# Nanobody variants against serine acetyltransferase

The target is serine acetyltransferase from Rhodobacterales.

Target sequence: MPETKPRMSTIDPVWQRVCDEAVAAIQAEPLLGGLIHSSLLHHPSMERALAYRFSLKLASGEMSEQILREIADEAFSRDPDLGQMARADIMAVFERDPACHRFLQPILFFKGYQAVQAYRIGHWLWTQGRIDLAYFVQMRVSEVFGVDIHPAAKVGRGLMIDHAHSIVIGETAVVGDNVSMLHSVTLGGTGKEDGDRHPKIGNGVLIGAGAKVLGNIHVGHCSRIAAGSVVLHDVPPCSTVAGVPARVVGEAGCAQPSVTMDQLIADQA

Starting nanobody, the first reference: QLQLVESGGGLVQAGGSMRLSCAASRNTEKFRVGWHRQAPGKQRELVAKILADIPTYADSVKGRFTISRDNTKNTVYLQMNSLKVEDTAVYYCAAYRGRDRRYYWGQGTQVTVSS

Predicted starting complex, target first:
Amino acid sequence: MPETKPRMSTIDPVWQRVCDEAVAAIQAEPLLGGLIHSSLLHHPSMERALAYRFSLKLASGEMSEQILREIADEAFSRDPDLGQMARADIMAVFERDPACHRFLQPILFFKGYQAVQAYRIGHWLWTQGRIDLAYFVQMRVSEVFGVDIHPAAKVGRGLMIDHAHSIVIGETAVVGDNVSMLHSVTLGGTGKEDGDRHPKIGNGVLIGAGAKVLGNIHVGHCSRIAAGSVVLHDVPPCSTVAGVPARVVGEAGCAQPSVTMDQLIADQA
Amino acid sequence: QLQLVESGGGLVQAGGSMRLSCAASRNTEKFRVGWHRQAPGKQRELVAKILADIPTYADSVKGRFTISRDNTKNTVYLQMNSLKVEDTAVYYCAAYRGRDRRYYWGQGTQVTVSS
């Protein structure tokens, strides 16, 4: 044949890169060979590997790895967008985190990535009416990863949670695409409203460590929330806010190129 | 800062092939590096982009164009096959990294496809 038969990289290039990295990693650290093989190379697809990681990390005396694996396998099978979002989330971490040098790192070592994938399975359960299973997953994700995202929250693709400790995202929160947040971020309510009471975060927003965004407020796309800020009011697009209570202190450095370039901004944080 | 230099453009007959190169002043593996084109009187449009080894293509070029990178040469390539007169444009290399929140552009290279 004038060309090679189709390879994994032409069908699933993200998974192919993970597998290539896993082979190299086993050679470099034999003590992790069993973990790397059982977590990655044993599986025929990224979805199966992620289901295994989900089940292994969340298993406890209350719910076995086998039951959790079946739940995750069903979710990935019935909602192919979960796998696509998992790939977008790896690419986001690789692009934005200077400590991320390989695609296998989020899957094996970065609990922010792992928590996000587990939340997405929990959200799928929620949308299927499996409410108590979704709550169980939420509780286990909080216990294991320090990340508490309500299963009803709507979270876009390309999410990065860096140093994922003390994250709270409330029931009615909406998080756009390509958002980044650091540790100790809260997207919560003020305690004064029923119903739709949590923040709406635009695409490409950066939320600094320790920031508290409270109430049914809108944070415009491509804005930056400085570390430690308490945000109680709408934030205009492409703005930097800081302080307690937060105020606009400048622009976020958002580029607004021609219509063609707007597509590139939407693909990033 | 990042500098991008395109090369490889020129005149080619319809149905032919051409390879464009985008040489970067540093490693761009963590940048979204892409090729954009602008035909006369038209808006600039994304043709293809790559992050790490993961390519994305515009519908109009899928199956005909291939984007790739060689990190040892800090170079991103666009292999253009089965060229059509409609592919005639100035082709620009662009790179974007979220932490920089800006685009870096090359000066462009002309591709002309004759019938």

All structures and changes in binding described here are computed predictions, not measurements.

## T56->E + G98->A

What does T56->E + G98->A do to affinity for the target? It raises the predicted affinity. Binder G98 only grazes target E95, whereas alanine, with its added methyl group, rests against it. Binder position 56 makes no lasting contact either way. The pose shifts, and binder K49 loses its salt bridge to target D267. The new packing may explain the gain, though neither swap is tested alone. This variant becomes the reference.

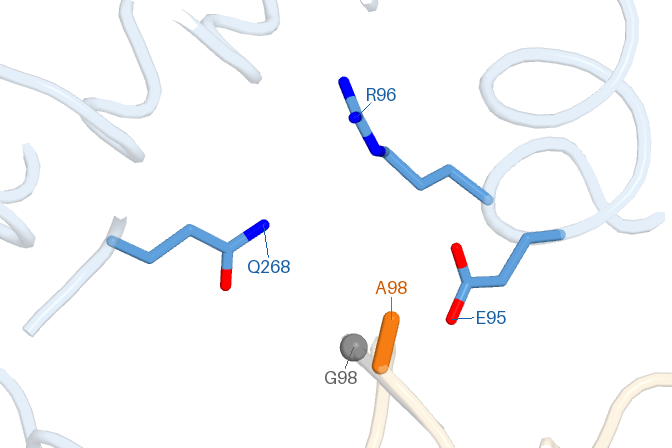
G98->A near target E95, R96 and Q268, with the old side chain gray, the new one orange and target residues blue. Here and below, any dashes link polar atoms that lie close in one sampled model; the description keeps to bonds found in a majority of the models.

## A94->L + A95->Y

Is binding up, down or flat after A94->L + A95->Y? About flat, by prediction. Neither alanine in the binder's CDR3 loop has a steady partner. L94 reaches target M261, while Y95 finds none. Elsewhere, binder K49 gains target L264, but binder E29 loses its salt bridge to target R17. Gains and losses may cancel, and the reference stays.

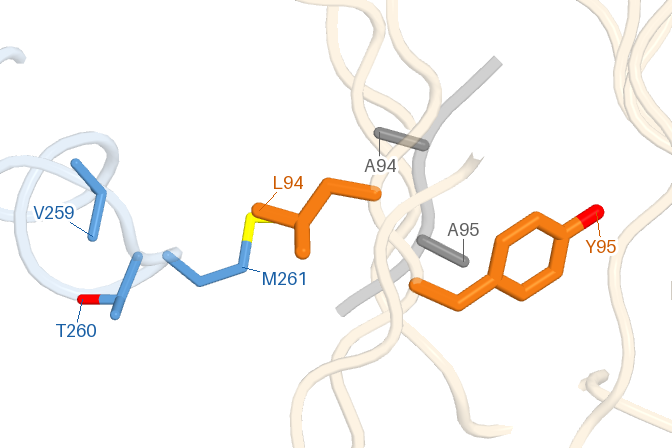
A94->L + A95->Y near target V259, T260 and M261.

## K30->G + R32->T + R101->F + Y103->L

Is it true that K30->G + R32->T + R101->F + Y103->L would impair recognition? True, predicted recognition is impaired. Binder K30 hydrogen-bonds to the backbone of target F94, D97 and C100, and binder R101 to that of target G204, C222 and A252. Glycine and phenylalanine lack the side-chain donors for this. Binder T32 trades a salt bridge with target E95 for a hydrogen bond, and binder L103 makes only glancing contact. With the nanobody in a different pose, blame is hard to assign. The swaps are dropped.

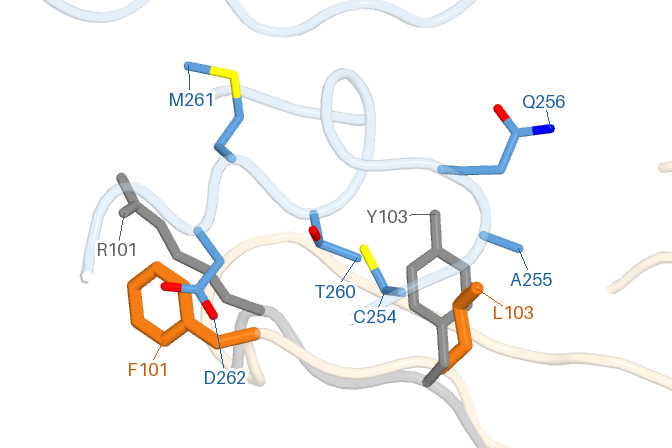
R101->F + Y103->L near target C254, A255, T260 and M261, with the old binder laid onto the new pose.

## R32->V + D53->Y

How would you characterise the effect of R32->V + D53->Y? Very unfavourable: modelled binding suffers badly. Two salt bridges disappear, binder R32 to target E95 and binder D53 to target R17. Valine settles against target M261 instead, and tyrosine merely brushes target R17. Losing both charge pairs probably outweighs the contacts gained as the pose shifts. The reference stands.

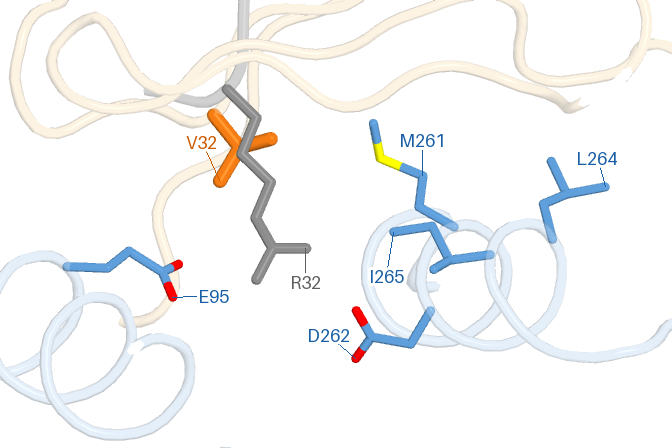
R32->V near target E95 and M261.

## I54->Y + Y103->V

Does I54->Y + Y103->V hurt binding? Yes, it is predicted to. Binder I54, in CDR2, nestles among target P13, V14, M91 and F103. Tyrosine keeps only P13, suggesting that it is too bulky or polar for this hydrophobic patch, and neighbouring binder D53 loses its salt bridge. Binder position 103 also moves from target P257 and I265 to M261. Neither swap is kept.

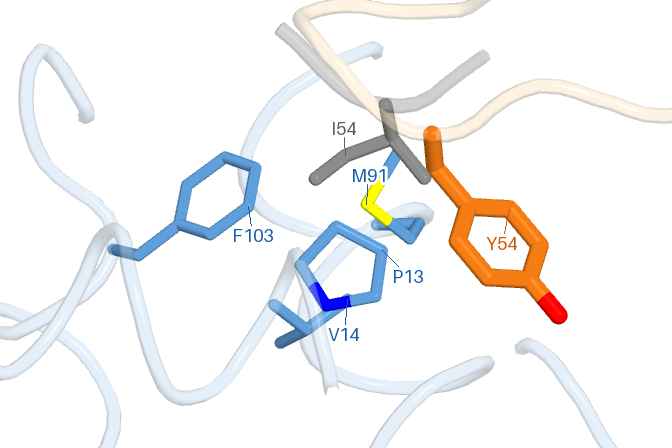
I54->Y near target P13, V14, M91 and F103.

## E29->D + R32->T + D53->T + R101->M

What does E29->D + R32->T + D53->T + R101->M do to affinity? It sharply reduces the computed affinity. Binder E29 and D53 both lose their salt bridges to target R17. Aspartate keeps the charge at 29 but may be too short. The bridge from binder R32 to target E95 goes too, and binder M101 replaces backbone hydrogen bonds with packing against target R224, G253 and C254. The reference is unchanged.

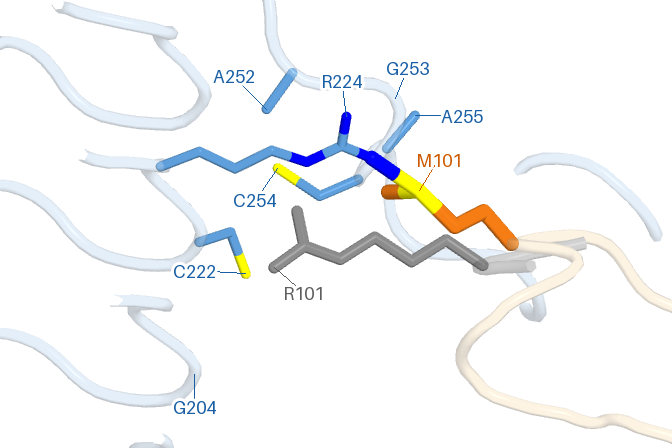
R101->M near target R224, G253 and C254.

## Y96->K + A98->M

Up, down or flat: where does Y96->K + A98->M take binding? Down, in the prediction. Binder Y96 leans on target I265, while lysine finds no lasting partner. Binder M98 keeps target E95 and adds R96. Losing the aromatic ring may cost more than methionine supplies, but the pose also shifts. The variant is set aside.

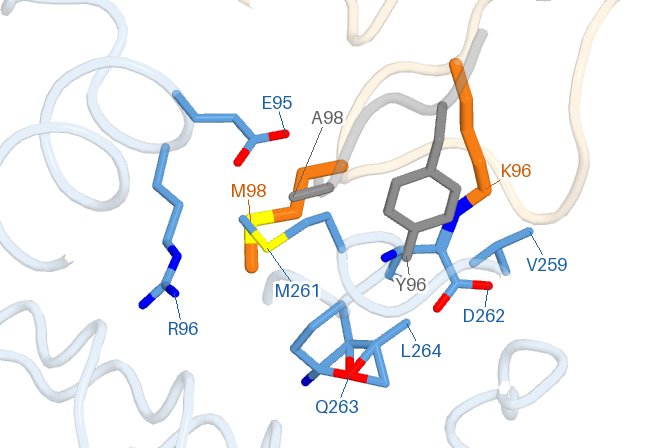
Y96->K + A98->M near target E95, R96 and M261.

## A98->L + R99->K

A98->L + R99->K would impair recognition: true? Not true; predicted recognition stays about steady. Binder L98 touches target R96 and G204, and its backbone hydrogen-bonds to target E95. Binder K99, however, gives up arginine's packing against target R96 and P98. The exchange appears roughly even, so the reference remains.

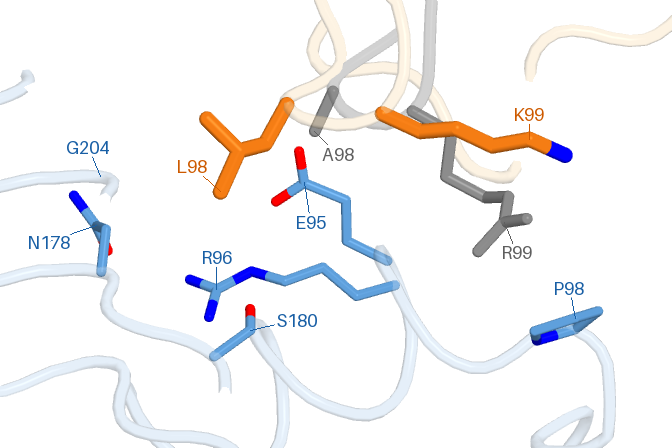
A98->L + R99->K near target E95, R96, P98 and G204.

## K30->I + P55->Y

What is the effect of K30->I + P55->Y on binding? Strongly unfavourable: predicted binding falls steeply. The variant cannot be placed reliably on the target, so its contacts are unknown. In the reference, binder P55 has no steady contact, while binder K30, in CDR1, donates hydrogen bonds to the target backbone. Isoleucine's side chain cannot, making it the likelier cause. Both swaps are discarded.

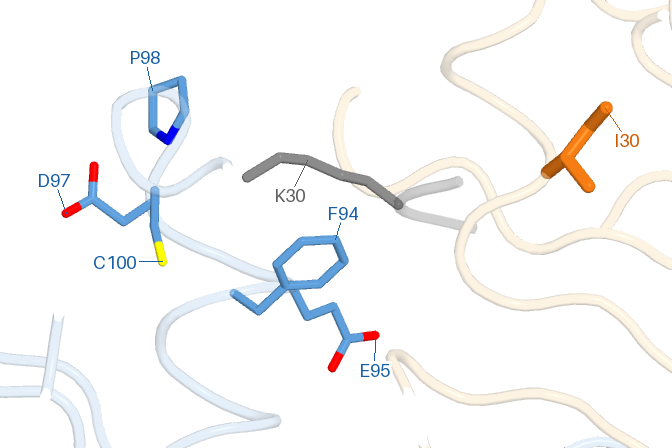
K30->I near target F94, D97 and C100, with the variant laid onto the reference pose.

## R32->W + P55->T + A98->S + Y103->E

Does R32->W + P55->T + A98->S + Y103->E hurt binding? No, it is predicted to help. Binder W32 gives up the salt bridge to target E95 and lays its ring against target M91 and V259. Binder S98 now hydrogen-bonds to target E95 through both backbone and hydroxyl. Where binder Y103 packed against target P257 and I265, glutamate keeps P257 and hydrogen-bonds to target S258 and the backbone of S258 and V259.

Binder T55 has no steady contact, but framework residues H36 and K49 gain packing along target V259 to M261 as the pose shifts. No single swap can take the credit, and all four enter the new reference.

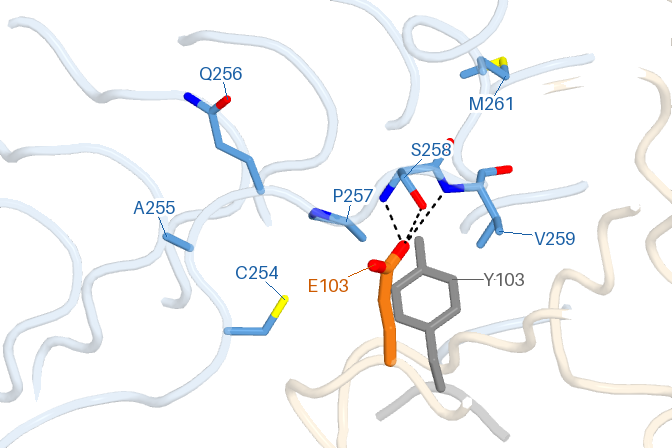
Y103->E near target P257, S258 and V259.

## W32->L + K49->S + A95->I + R101->L

What happens to affinity with W32->L + K49->S + A95->I + R101->L? The expected affinity drops a long way. The smaller binder residues L32 and S49 lose hold of target M91, V259, T260 and M261, and binder I95 adds no contact. Binder L101 touches target C222 but cannot make arginine's hydrogen bonds. Lost packing and lost polar contacts may both contribute. The reference holds.

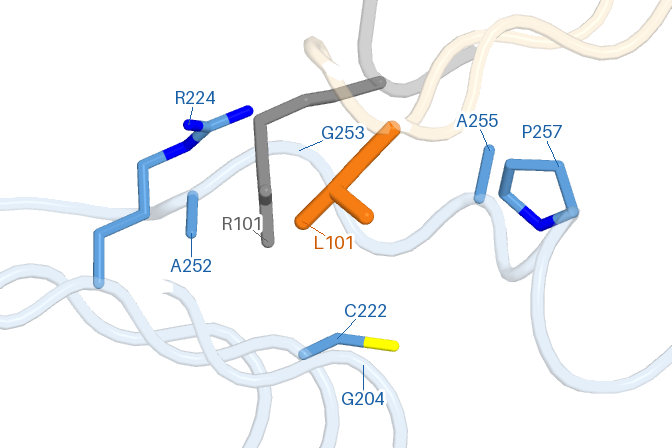
R101->L near target C222, R224 and A252.

## K30->Y + W32->N + Y57->M + R97->K

Does binding go up, go down or stay flat after K30->Y + W32->N + Y57->M + R97->K? Far down, as modelled. Binder Y30 lies against target F94 and H101 without lysine's hydrogen bonds. Binder N32 bonds to target E95 but leaves M91 and V259, and the framework packing falls away. Binder positions 57 and 97 hardly engage the target, which points to the CDR1 swaps. Nothing is carried forward.

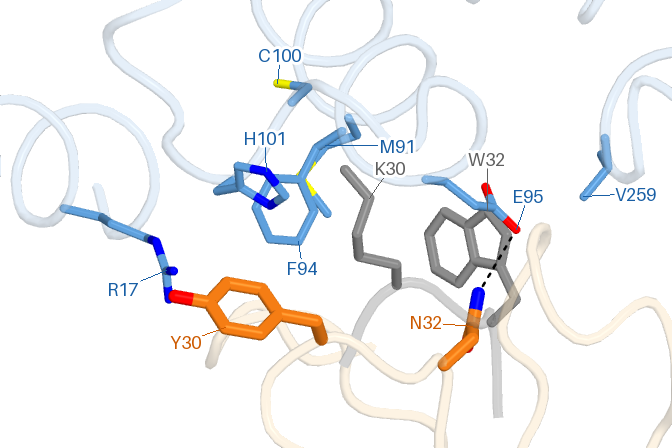
K30->Y + W32->N near target M91, F94, E95, H101 and V259.

## E29->L + K30->F + R97->Y + R102->N

Is it true that E29->L + K30->F + R97->Y + R102->N would impair recognition? True, and the predicted loss is severe. No dependable pose emerges. In the reference, binder R97 and R102 make little or no contact, whereas binder E29 pairs with target R17 and binder K30 grips the target backbone. Making those two hydrophobic plausibly does the damage. The reference stays.

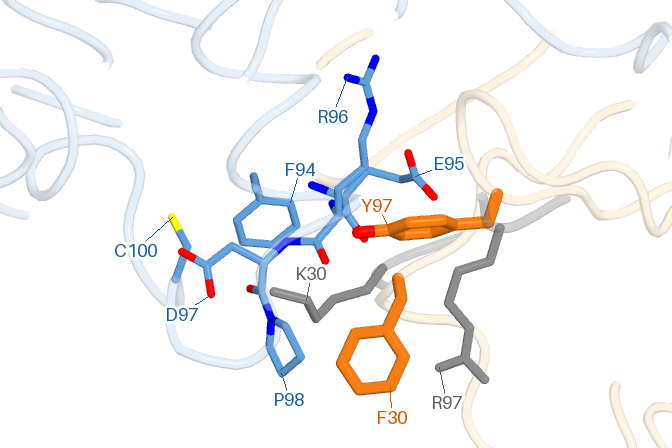
K30->F + R97->Y near target F94, E95, D97 and C100, with the variant laid onto the reference pose.

## K30->W + R102->V

How would you describe the effect of K30->W + R102->V? Highly unfavourable: computed binding is far weaker. Again the pose is uncertain. Binder R102 has no steady contact to lose, so suspicion falls on binder position 30, where a bulky indole is unlikely to reproduce the hydrogen bonds of lysine's compact ammonium group. The variant is dropped.

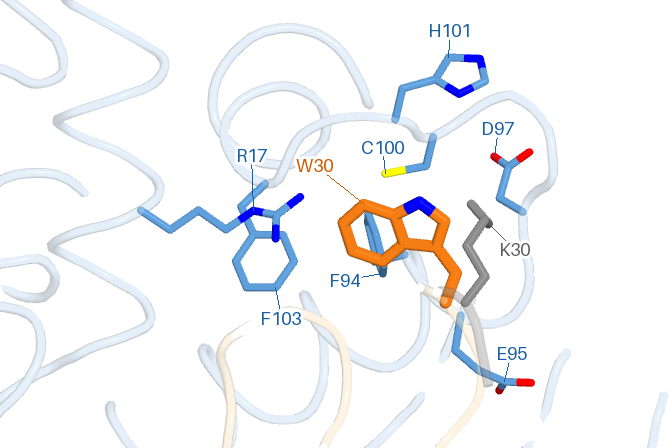
K30->W near target F94, D97 and C100, with the variant laid onto the reference pose.

## Y96->F + S98->G + R101->L + E103->L

Does Y96->F + S98->G + R101->L + E103->L hurt binding? Yes, predicted binding suffers greatly. Each swap removes a polar group. Binder G98 keeps only its backbone bond to target E95. Binder L101 and L103 exchange hydrogen bonds for packing against target L206 and I265 respectively, and binder F96 moves to target L264. The new hydrophobic contacts seem a poor substitute, and the reference stands.

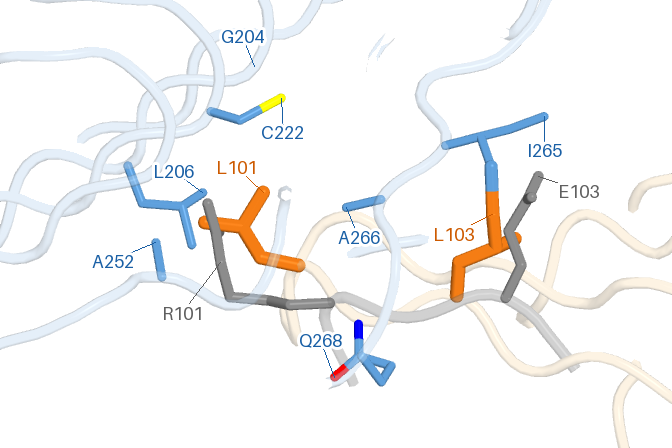
R101->L + E103->L near target L206, C222, A252 and I265.

## T55->P + Y96->M

What does T55->P + Y96->M do to affinity? It raises the predicted affinity. Binder M96 sits against target A255, where tyrosine met target P257, V259 and T260. Binder R101 moves from target A252 to G253. The restored binder P55 has no steady contact, though it might stiffen CDR2. The contacts do not clearly explain the gain. Both swaps are kept.

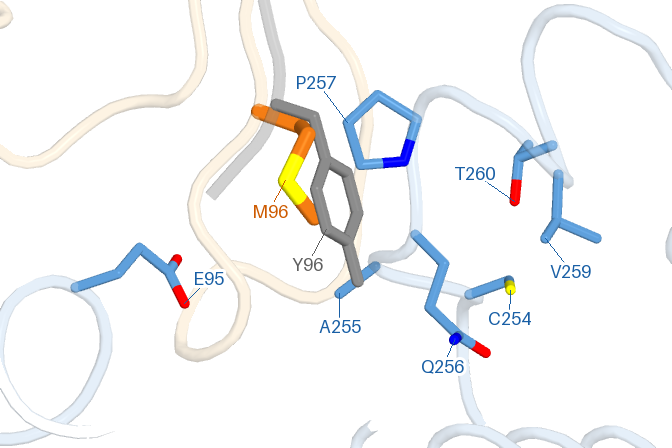
Y96->M near target A255, P257, V259 and T260.

## The resulting design and what the target wants

That last variant is the best overall, with far better predicted binding than the start. It carries R32->W + T56->E + Y96->M + G98->S + Y103->E.

Final sequence: QLQLVESGGGLVQAGGSMRLSCAASRNTEKFWVGWHRQAPGKQRELVAKILADIPEYADSVKGRFTISRDNTKNTVYLQMNSLKVEDTAVYYCAAMRSRDRREYWGQGTQVTVSS

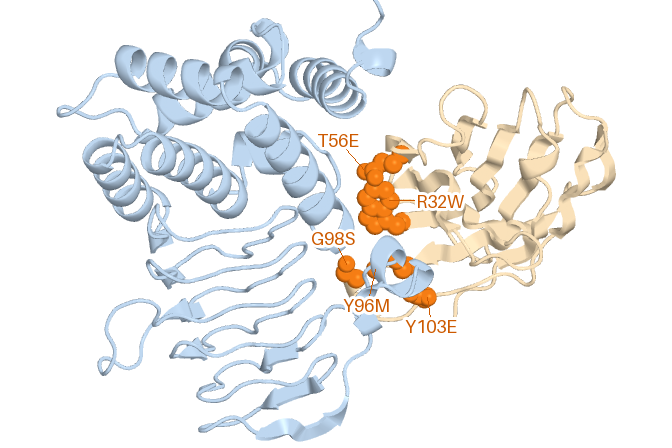
The final complex, with the target pale blue, the binder pale orange and side chains that differ from the start as orange spheres.

The predictions favor long hydrogen-bond donors that reach the target's backbone: lysine at binder 30, for target F94, D97 and C100, and arginine at binder 101, for target C222 and G253. Every variant replacing either fares worse, although always alongside other swaps. They also favor acidic binder residues E29 and D53 facing target R17.

Hydrophobic side chains suit the patch formed by target P13, V14, M91, F94 and F103, which binder W32, L51, A52 and I54 cover. In CDR3, the favored combination has serine at 98 bonding to target E95, methionine at 96 against target A255, and arginine at 99 against target P98. Binder E103 arrives in an improved variant, but is not among the main contacts of the final pose.

The predictions argue against glycine or hydrophobic residues at binder 30, hydrophobic residues at 101, small or medium side chains at 32, removing the charge at 53, and tyrosine at 54.